# A minibinder for a Rad51-like domain

A tyrosine on one of the target's helices offered a broad aromatic surface to an approaching protein. Nearby lay a hydrophobic patch and a strand with free backbone hydrogen-bonding groups, bordered by arginines. The target was the DNA recombination and repair protein Rad51-like C-terminal domain-containing protein from Chloroflexota, possibly a single domain of it.

Target sequence: MNILPALKTGKIIVTFGPHTILPALLAELALRGPLTVLDGGNRFPAYRIVQEIRRRSVDVTRISEQLFLRRAFTAYQIVHMLESASAERHPLILLDLLSTFQDDQIQPHEADRLLSTCISHIQRLSVSAPIALYLTPYTTEEKSFLLERLCQQADELFAQPDALPPAAAQLSLF

Starting 64-residue minibinder: HRSPIKKALEEFLNAFDEYFESSDDDEVNIGSVIEYVFGKLYDKYEDFDDLLEAIEEEEEEEEE

Backbone model:
């Protein structure tokens, strides 16, 4: 699966898949220019991205300078970062946007309200920049509607054919 | 299960997190993080390539 051809200004891409493809995707984007990653699930695969950059360039530090990372630990931080983001031309990659919304302290109607604000700003930002959401499909039954709402925003939706990798091999490397 | 001798990877990840925790900015350039990690681990690994090679060797051993 290759989402790079679909990653265009004015388009919102939603992708599901094992984190194994994410490092190569981010490395290829960094070779092309600056990008911003918003990590809502503490899933940024720092070592694997560096490894993938090293496979493509001898100057790991220089290519890594194209990557800007923000980490959010609450749904309110996600909202704040999207609200405060200026329209830029650089790709915006959102990792596990819904992870913080699963917090038991957030009631479903509040999570829905926060997500509505996120969607509004994602749509605003997409006017100037390519946007990709990299999501895991995990939700509780009472909050499953959040994932459905995000998928409804996608201009293109991608699912990995090999979404069921060997669990031990995949998770031990991050 | 994970190898108990996966030291090089732990050192990389710990230095990465230390940089993030010490930063006042909520947006961090990964190039700056890599420079910090290299500077932090320089006396244990001769250069950045040595660190990456050590981690790759640990991974290859686990895959077998």
């Amino acid at each position: 699966m290759n989402i790079l051809p679909a990653l265009k200004t004015g388009k919102i891409i939603v992708t599901f898949g094992p984190h194994t493809i994410l490092p190569a995707l981010l490395a290829e984007l960094a070779l092309r220019g600056p990008l911003t990653v918003l990590d809502g699930g503490n899933r940024f695969p720092a070592y694997r991205i560096v490894q993938e950059i090293r496979r493509r360039s001898v100057d790991v530090t220089r290519i890594s300078e194209q990557l800007f990372l923000r980490r959010a630990f609450t749904a309110y931080q996600i909202v704040h970062m999207l609200e405060s983001a200026s329209a830029e031309r650089h790709p915006l990659i959102l990792l596990d946007l819904l992870s913080t919304f699963q917090d038991d302290q957030i009631q479903p109607h509040e999570a829905d309200r926060l997500l509505s604000t996120c969607i509004s700003h994602i749509q605003r930002l997409s006017v100037s920049a390519p946007i990709a959401l990299y999501l895991t499909p995990y939700t509780t039954e009472e909050k499953s509607f959040l994932l459905e709402r995000l998928c409804q925003q996608a201009d293109e939706l991608f699912a990995q054919p090999d979404a069921l990798p060997p669990a031990a091999a995949q998770l031990s490397l991050f | 299960h994970r190898s108990p001798i996966k030291k090089a990877l732990e050192e990389f990840l710990n230095a990465f997190d230390e940089y993030f925790e010490s930063s006042d900015d909520d947006e961090v350039n990964i190039g700056s993080v890599i420079e910090y990690v290299f500077g932090k681990l320089y006396d244990k690994y001769e250069d950045f390539d040595d660190l990456l090679e050590a981690i790759e060797e640990e991974e290859e051993e686990e895959e077998e």

Every structure and binding outcome here was computed, and none was measured. Each round altered the template, meaning the best design so far. Changed residues always belong to the binder, and their contact partners to the target.

## The first helix and the following loop

Round 1 made Phe20Ala + Glu35Met, which lowered predicted affinity relative to the template. Phe20, in the first helix, had rested against the target's Leu69 and Arg71, and Glu35, in the second, against Thr61. The variant could not be placed reliably, perhaps because alanine left much of the ring's space empty.

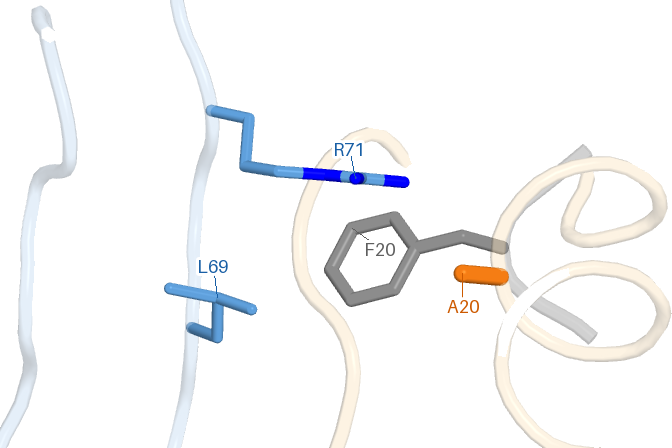
Phe20Ala beside target Leu69 and Arg71, with the old side chain gray, the new one orange and target residues blue. In every panel, a dashed line is a polar contact in that particular model; a bond that most other predictions lack is treated as absent in the text.

In round 2, Phe12Asn + Leu13Ile + Asp26Ile + Glu27Gln was predicted to make the binder stick far less tightly. Phe12 had covered Ala46 and Tyr47, while Leu13 had no steady partner. In the loop, Asp26 had formed a salt bridge with Arg70, and Glu27 had lain against Phe68 and Arg70. No dependable complex emerged, plausibly because an aromatic contact and a charge pair disappeared together.

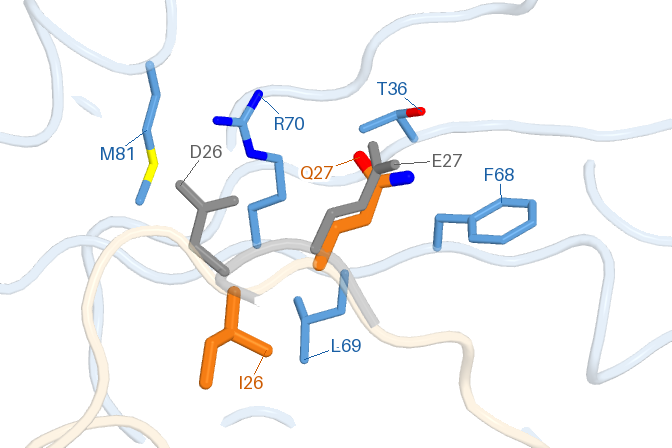
Glu27Gln and Asp26Ile near target Phe68, Leu69 and Arg70.

Round 3, Arg2Ala + Phe20Met + Val28Ala + Glu56Gln, gave a binder predicted to be inferior to the template. Arg2 had made no lasting contact, and Glu56, in the third helix, had only grazed Gln51. Loop residue Val28 had paired its backbone with Leu69. Alanine can also do that, but favors extended conformations less, which, with the loss of the Phe20 ring, might explain the uncertain placement.

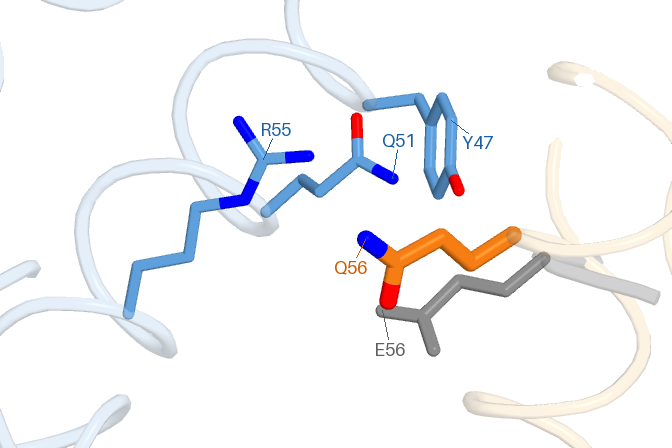
Glu56Gln, laid onto the earlier design's pose, near target Tyr47, Gln51 and Arg55.

Leu9Tyr + Asp17Leu + Asp26Glu + Phe48Arg reduced computed affinity in round 4. Leu9 had touched Tyr47, Asp17 had paired with Arg71, and third-helix Phe48 had covered Val50. Position 26 kept its charge, but the variant removed an acid and added a base opposite an arginine-rich surface. Its binding mode remained unresolved.

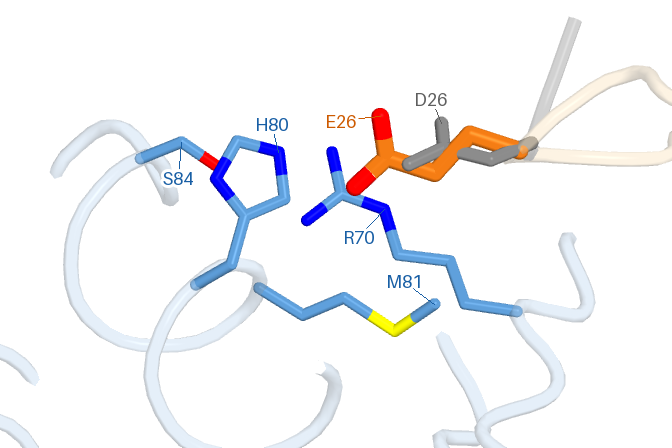
Asp26Glu near target Arg70, His80, Met81 and Ser84.

Round 5 tried Leu9Arg + Phe12Trp + Phe20Asn + Asp49Asn, and predicted binding became much weaker. Two hydrophobic contact residues turned polar, the ring facing Ala46 and Tyr47 grew, and Asp49 lost the charge that had paired with Arg54. Any of these could have prevented a well-defined complex.

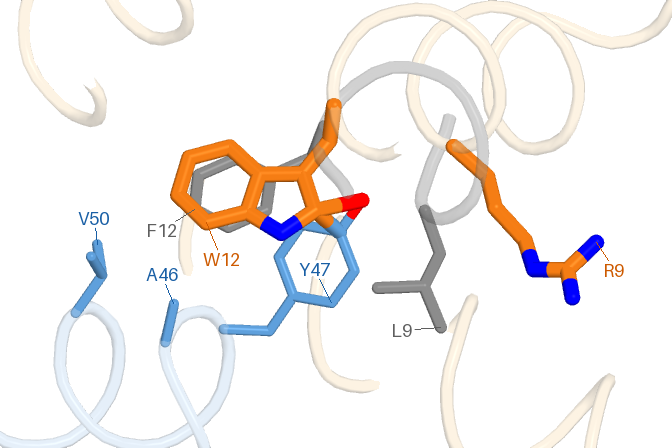
Phe12Trp and Leu9Arg beside target Ala46, Tyr47 and Val50.

## The second and third helices

Leu9Pro + Gly31Leu, in round 6, fell below the template in modelled binding. Proline tends to disrupt helices, and here it replaced a contact with Tyr47. Gly31, early in the second helix, had made a backbone hydrogen bond with Ser64, an approach leucine may have crowded. The prediction settled on no clear arrangement.

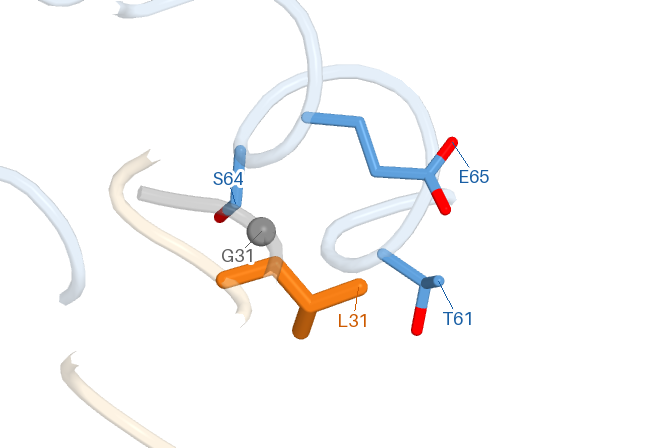
Gly31Leu beside target Thr61, Ser64 and Glu65.

In round 7, Glu56Phe + Glu62Ser kept predicted affinity about at baseline, and the template stayed. Where Glu56 had brushed Gln51, phenylalanine spread over Tyr47, Val50, Gln51 and Arg54. Position 62 remained without a partner. The binder's Asp49 lost its salt bridge to Arg54, which may have offset the added packing.

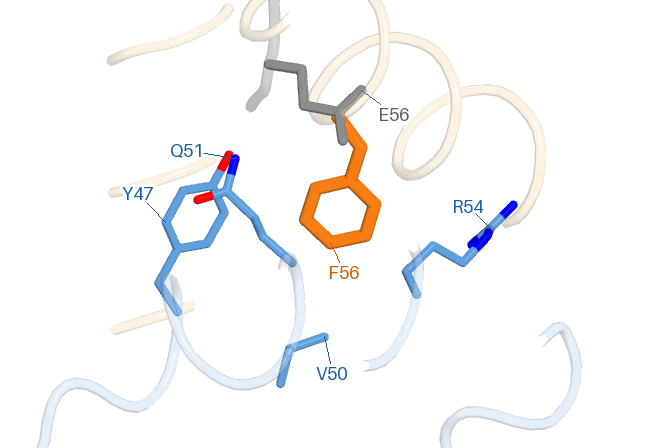
Glu56Phe against target Tyr47, Val50, Gln51 and Arg54.

With Lys6Val + Glu35Leu in round 8, the binder was expected to hold less tightly. Lys6, near the amino terminus, had no steady contact, and Glu35 had merely leaned on Thr61. These contacts did little to explain why the variant lacked a reliable placement.

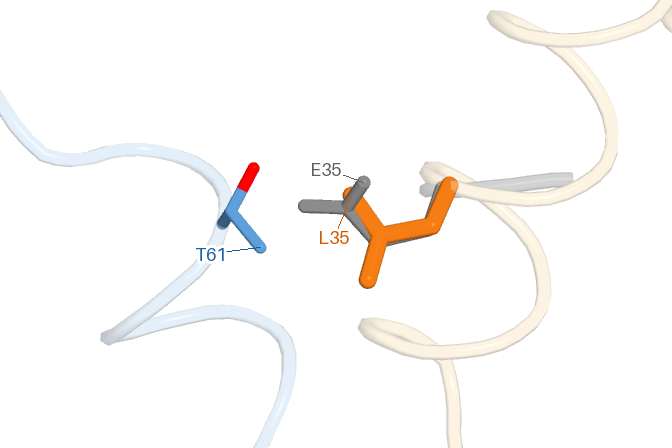
Glu35Leu beside target Thr61.

Round 9 introduced Phe20Ile + Ile34Leu, giving a predicted binder superior to the template. Ile20 kept contact with Arg71 but not Leu69, and Leu34, in the second helix, still met Val50. Elsewhere, the binder's Val28 settled against Leu69 and its Leu52 against Tyr47, although Glu59 lost a hydrogen bond to Tyr47. Reshaping two side chains while keeping them hydrophobic may have improved the overall fit. This variant became the template.

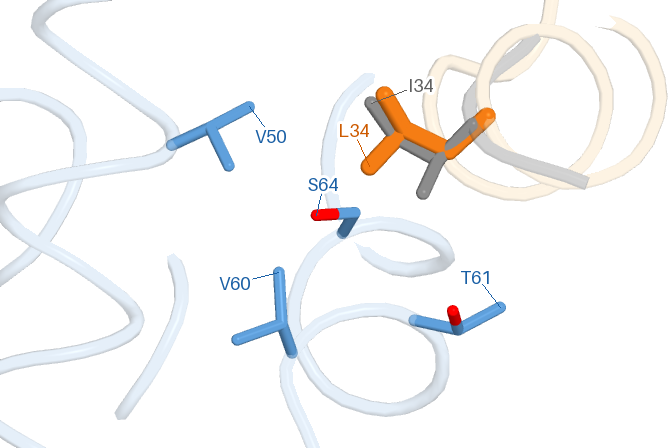
Ile34Leu among target Val50, Val60, Thr61 and Ser64.

Gly31Val + Phe48Asn + Glu56Arg + Glu59Met sharply lowered predicted affinity in round 10. In the new template, Glu56 had paired with Arg54 and Glu59 with Arg48. The changes removed both acids and the ring covering Val50, and put a branched side chain near Ser64. No trustworthy complex resulted, and charge repulsion probably contributed.

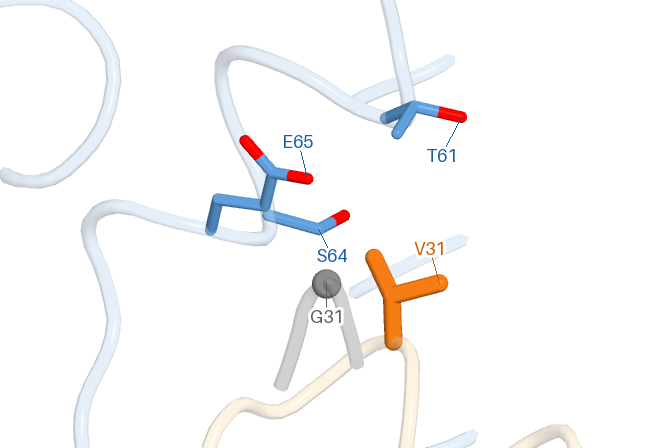
Gly31Val beside target Thr61, Ser64 and Glu65.

In round 11, Glu27Ser + Asp49Lys loosened the modelled binding. The short serine still reached Arg70 but no longer Phe68. Lys49 only skimmed Arg54, as might be expected when a salt bridge gives way to like charges. The binder also lost contacts from Asp26 to Met81 and from the Val28 side chain to Leu69.

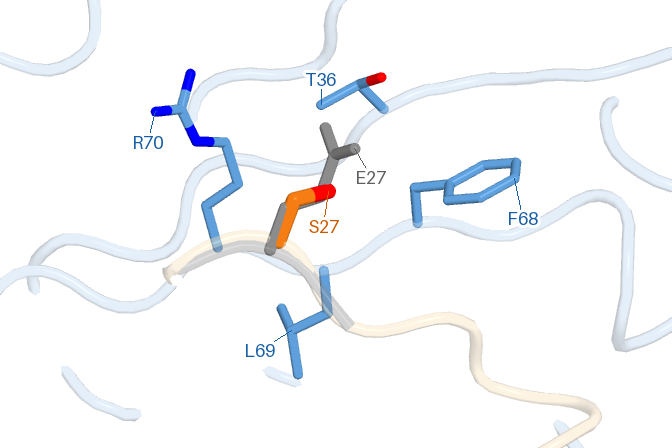
Glu27Ser near target Thr36, Phe68, Leu69 and Arg70.

## The hydrophobic patch and the strand edge

Round 12, Ile30Met + Asp49Phe, was predicted to bind less well than the template. Ile30, early in the second helix, had nestled against Phe44, Ser64, Leu67 and Leu69. Methionine kept the backbone bond to Leu67 and traded Leu69 for Ala46. Phe49 touched Arg54 without balancing its charge, while the binder's Leu52 left Val50 and Arg54, and Glu56 lost its salt bridge. The damage therefore seemed to center on Arg54.

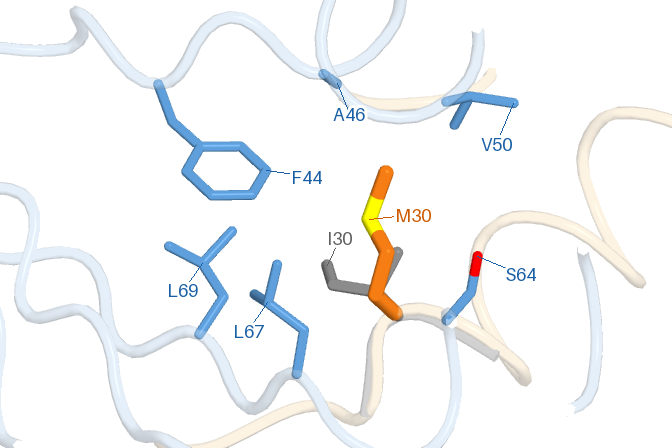
Ile30Met among target Phe44, Ala46, Ser64, Leu67 and Leu69.

Asp25Gly + Ile30Tyr raised predicted affinity in round 13. Tyrosine gave up Leu69 but extended to Ala46, Ile49 and Val50, and hydrogen-bonded to the backbone of Ala46 and Val50. Its ring could thus fill the patch while its hydroxyl found polar partners. In the loop, Gly25 made a backbone hydrogen bond to Arg70, where Asp25 had made no steady contact. The binder's Ile20 reached Leu69, while Asp26 lost Arg70 pairing and Met81 contact. Either change may have helped, and both were carried forward.

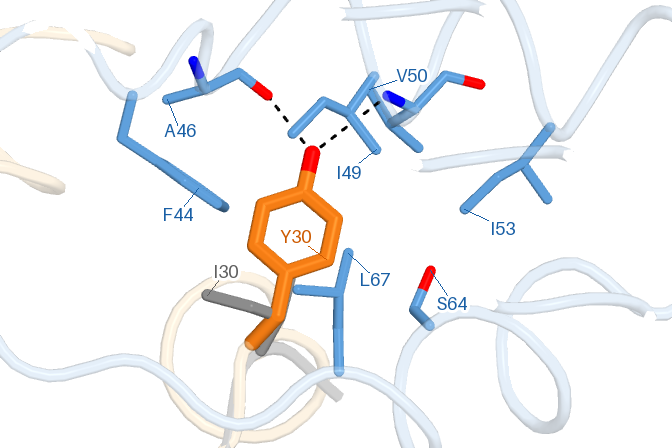
Ile30Tyr among target Phe44, Ala46, Ile49, Val50, Ser64 and Leu67.

In round 14, Glu27Ser + Asn29Ser + Tyr30Val + Lys44Asp made the predicted grip weaker. Val30 retained Phe44, Ser64 and Leu67 but lost the tyrosine's deeper contacts and side-chain hydrogen bonds. Ser29 lacked the bond Asn29 had made to the Glu65 backbone, and Ser27 again missed Phe68. Binder position 44 touched nothing steadily. The shorter side chains apparently could not span the same gaps.

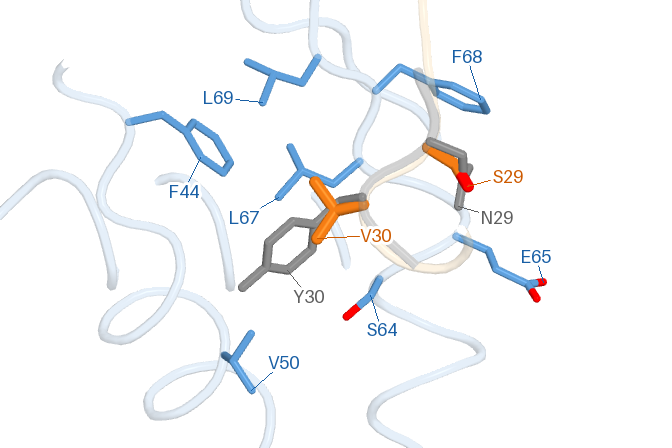
Tyr30Val and Asn29Ser near target Phe44, Val50, Glu65, Leu67 and Phe68.

Glu27Tyr + Gly31His, in round 15, was computed to be inferior to the template. Tyr27 exchanged Phe68 for Thr36 and kept Arg70. His31 preserved the backbone bond to Ser64, added another hydrogen bond to it, and touched Thr61, Ser64 and Glu65. These richer contacts did not explain the decline, though the ring's bulk may have carried a cost.

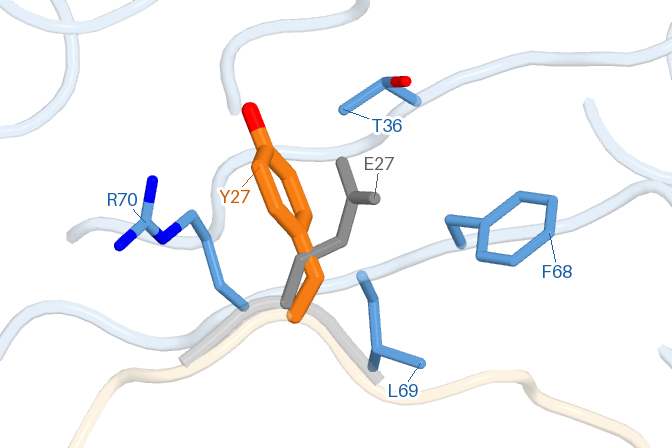
Glu27Tyr near target Thr36, Phe68, Leu69 and Arg70.

Round 16 combined Tyr30Val + Gly31Ala and lowered expected affinity. Val30 met only Phe44 and Leu67, whereas Ala31 kept the Ser64 backbone bond and added contact with Ser64 and Glu65. The vacated tyrosine space was the likelier cause.

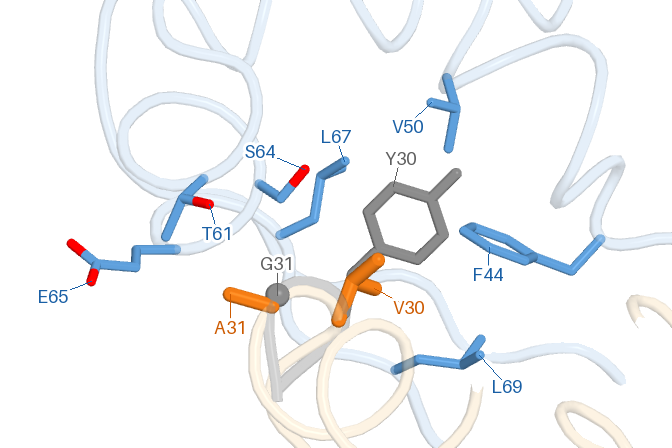
Tyr30Val and Gly31Ala near target Phe44, Val50, Ser64, Glu65 and Leu67.

In round 17, Tyr30Ile + Leu34Arg was predicted to make the binder stick far less tightly. Isoleucine recovered Leu69 but gave up Ala46, Ile49, Val50 and the hydroxyl's bonds. Arg34 lay against Val50 and Val60, which offered its charge no partner. The binder's Phe48 also left Val50, and new contacts from Glu56 to Gln51 and Glu59 to Tyr47 evidently did not compensate.

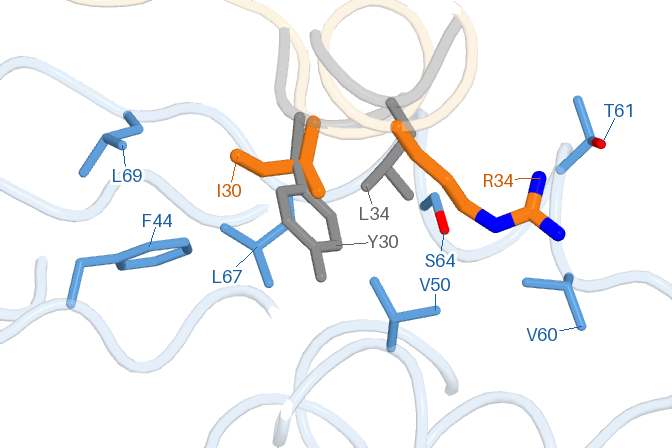
Tyr30Ile and Leu34Arg near target Phe44, Val50, Val60 and Leu67.

Phe12Ile + Asn29Met + Tyr30Phe + Glu56His fell far below the template in predicted binding in round 18. Phe30 matched the tyrosine's packing but lacked its side-chain hydrogen bonds, and Met29 lost the bond to Glu65. Ile12 no longer held Ala46 or Tyr47, His56 abandoned the Arg54 salt bridge, and Phe48 slipped from Val50. With so many losses, the hydroxyl's own worth could not be isolated.

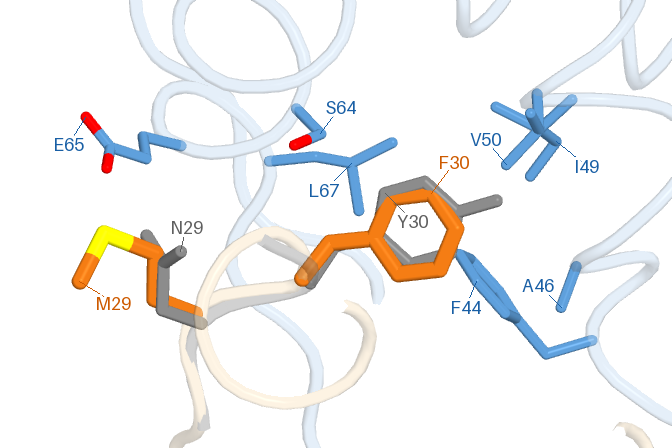
Tyr30Phe and Asn29Met near target Phe44, Ala46, Val50, Glu65 and Leu67.

Round 19 made Asp26Glu + Glu27Arg + Gly31Ala + Glu53Asp, which raised predicted affinity over the template. Arg27 kept Phe68 and Arg70, hydrogen-bonded to Thr36 and His90, and formed a salt bridge with Glu88. Ala31 fitted against Ser64 and Glu65. In the third helix, Asp53 paired with Arg54, which Glu53 had scarcely reached, and Asp49 added a backbone bond to it. Position 26 remained marginal. Better charge matching probably contributed, and all four changes were kept.

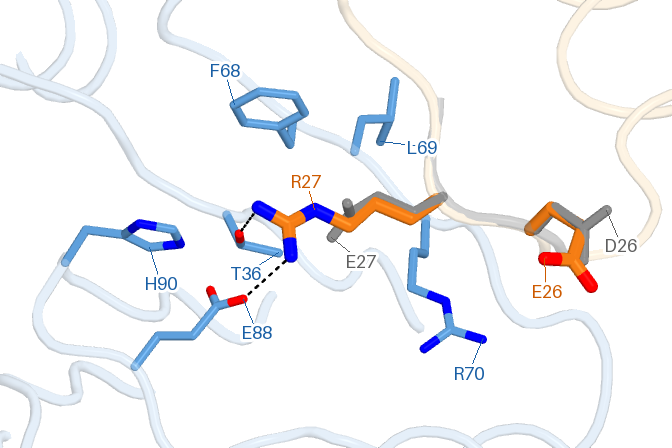
Glu27Arg and Asp26Glu near target Thr36, Phe68, Arg70, Glu88 and His90.

## The whole interface

The best design overall came from round 19 and carried Phe20Ile + Asp25Gly + Asp26Glu + Glu27Arg + Ile30Tyr + Gly31Ala + Ile34Leu + Glu53Asp. It was predicted to bind far better than the start, through a confidently modelled interface.

Final sequence: HRSPIKKALEEFLNAFDEYIESSDGERVNYASVLEYVFGKLYDKYEDFDDLLDAIEEEEEEEEE

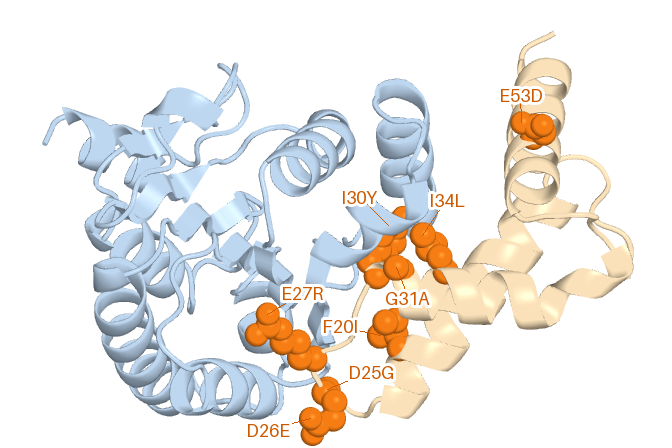
The final complex, with the target pale blue, the binder pale orange and side chains that differ from the start as orange spheres.

The predictions favored a hydrophobic center anchored by backbone bonds from binder positions 28, 30 and 31 to the target's Leu69, Leu67 and Ser64. Tyrosine suited position 30, filling the patch beside Phe44 and bonding to the target helix, with Asn29 and a small residue at 31 alongside. The binder's Leu9, Phe12, Phe16, Leu52 and Ile55 covered the surface around Ala46 and Tyr47, Leu34 and Phe48 covered Val50, and Ile20 met Leu69.

At the rim, the predictions favored acids at binder positions 17, 49, 53, 56 and 59, facing the target's Arg71, Arg54 and Arg48. Gly25 supplied a backbone bond to Arg70, and arginine at 27 reached Glu88. Since changes always came in groups, individual preferences remained inferences. The features to avoid appeared to be bulk at 31, shorter side chains at 30, polar or charged replacements within the hydrophobic center, and positive charge facing Arg54.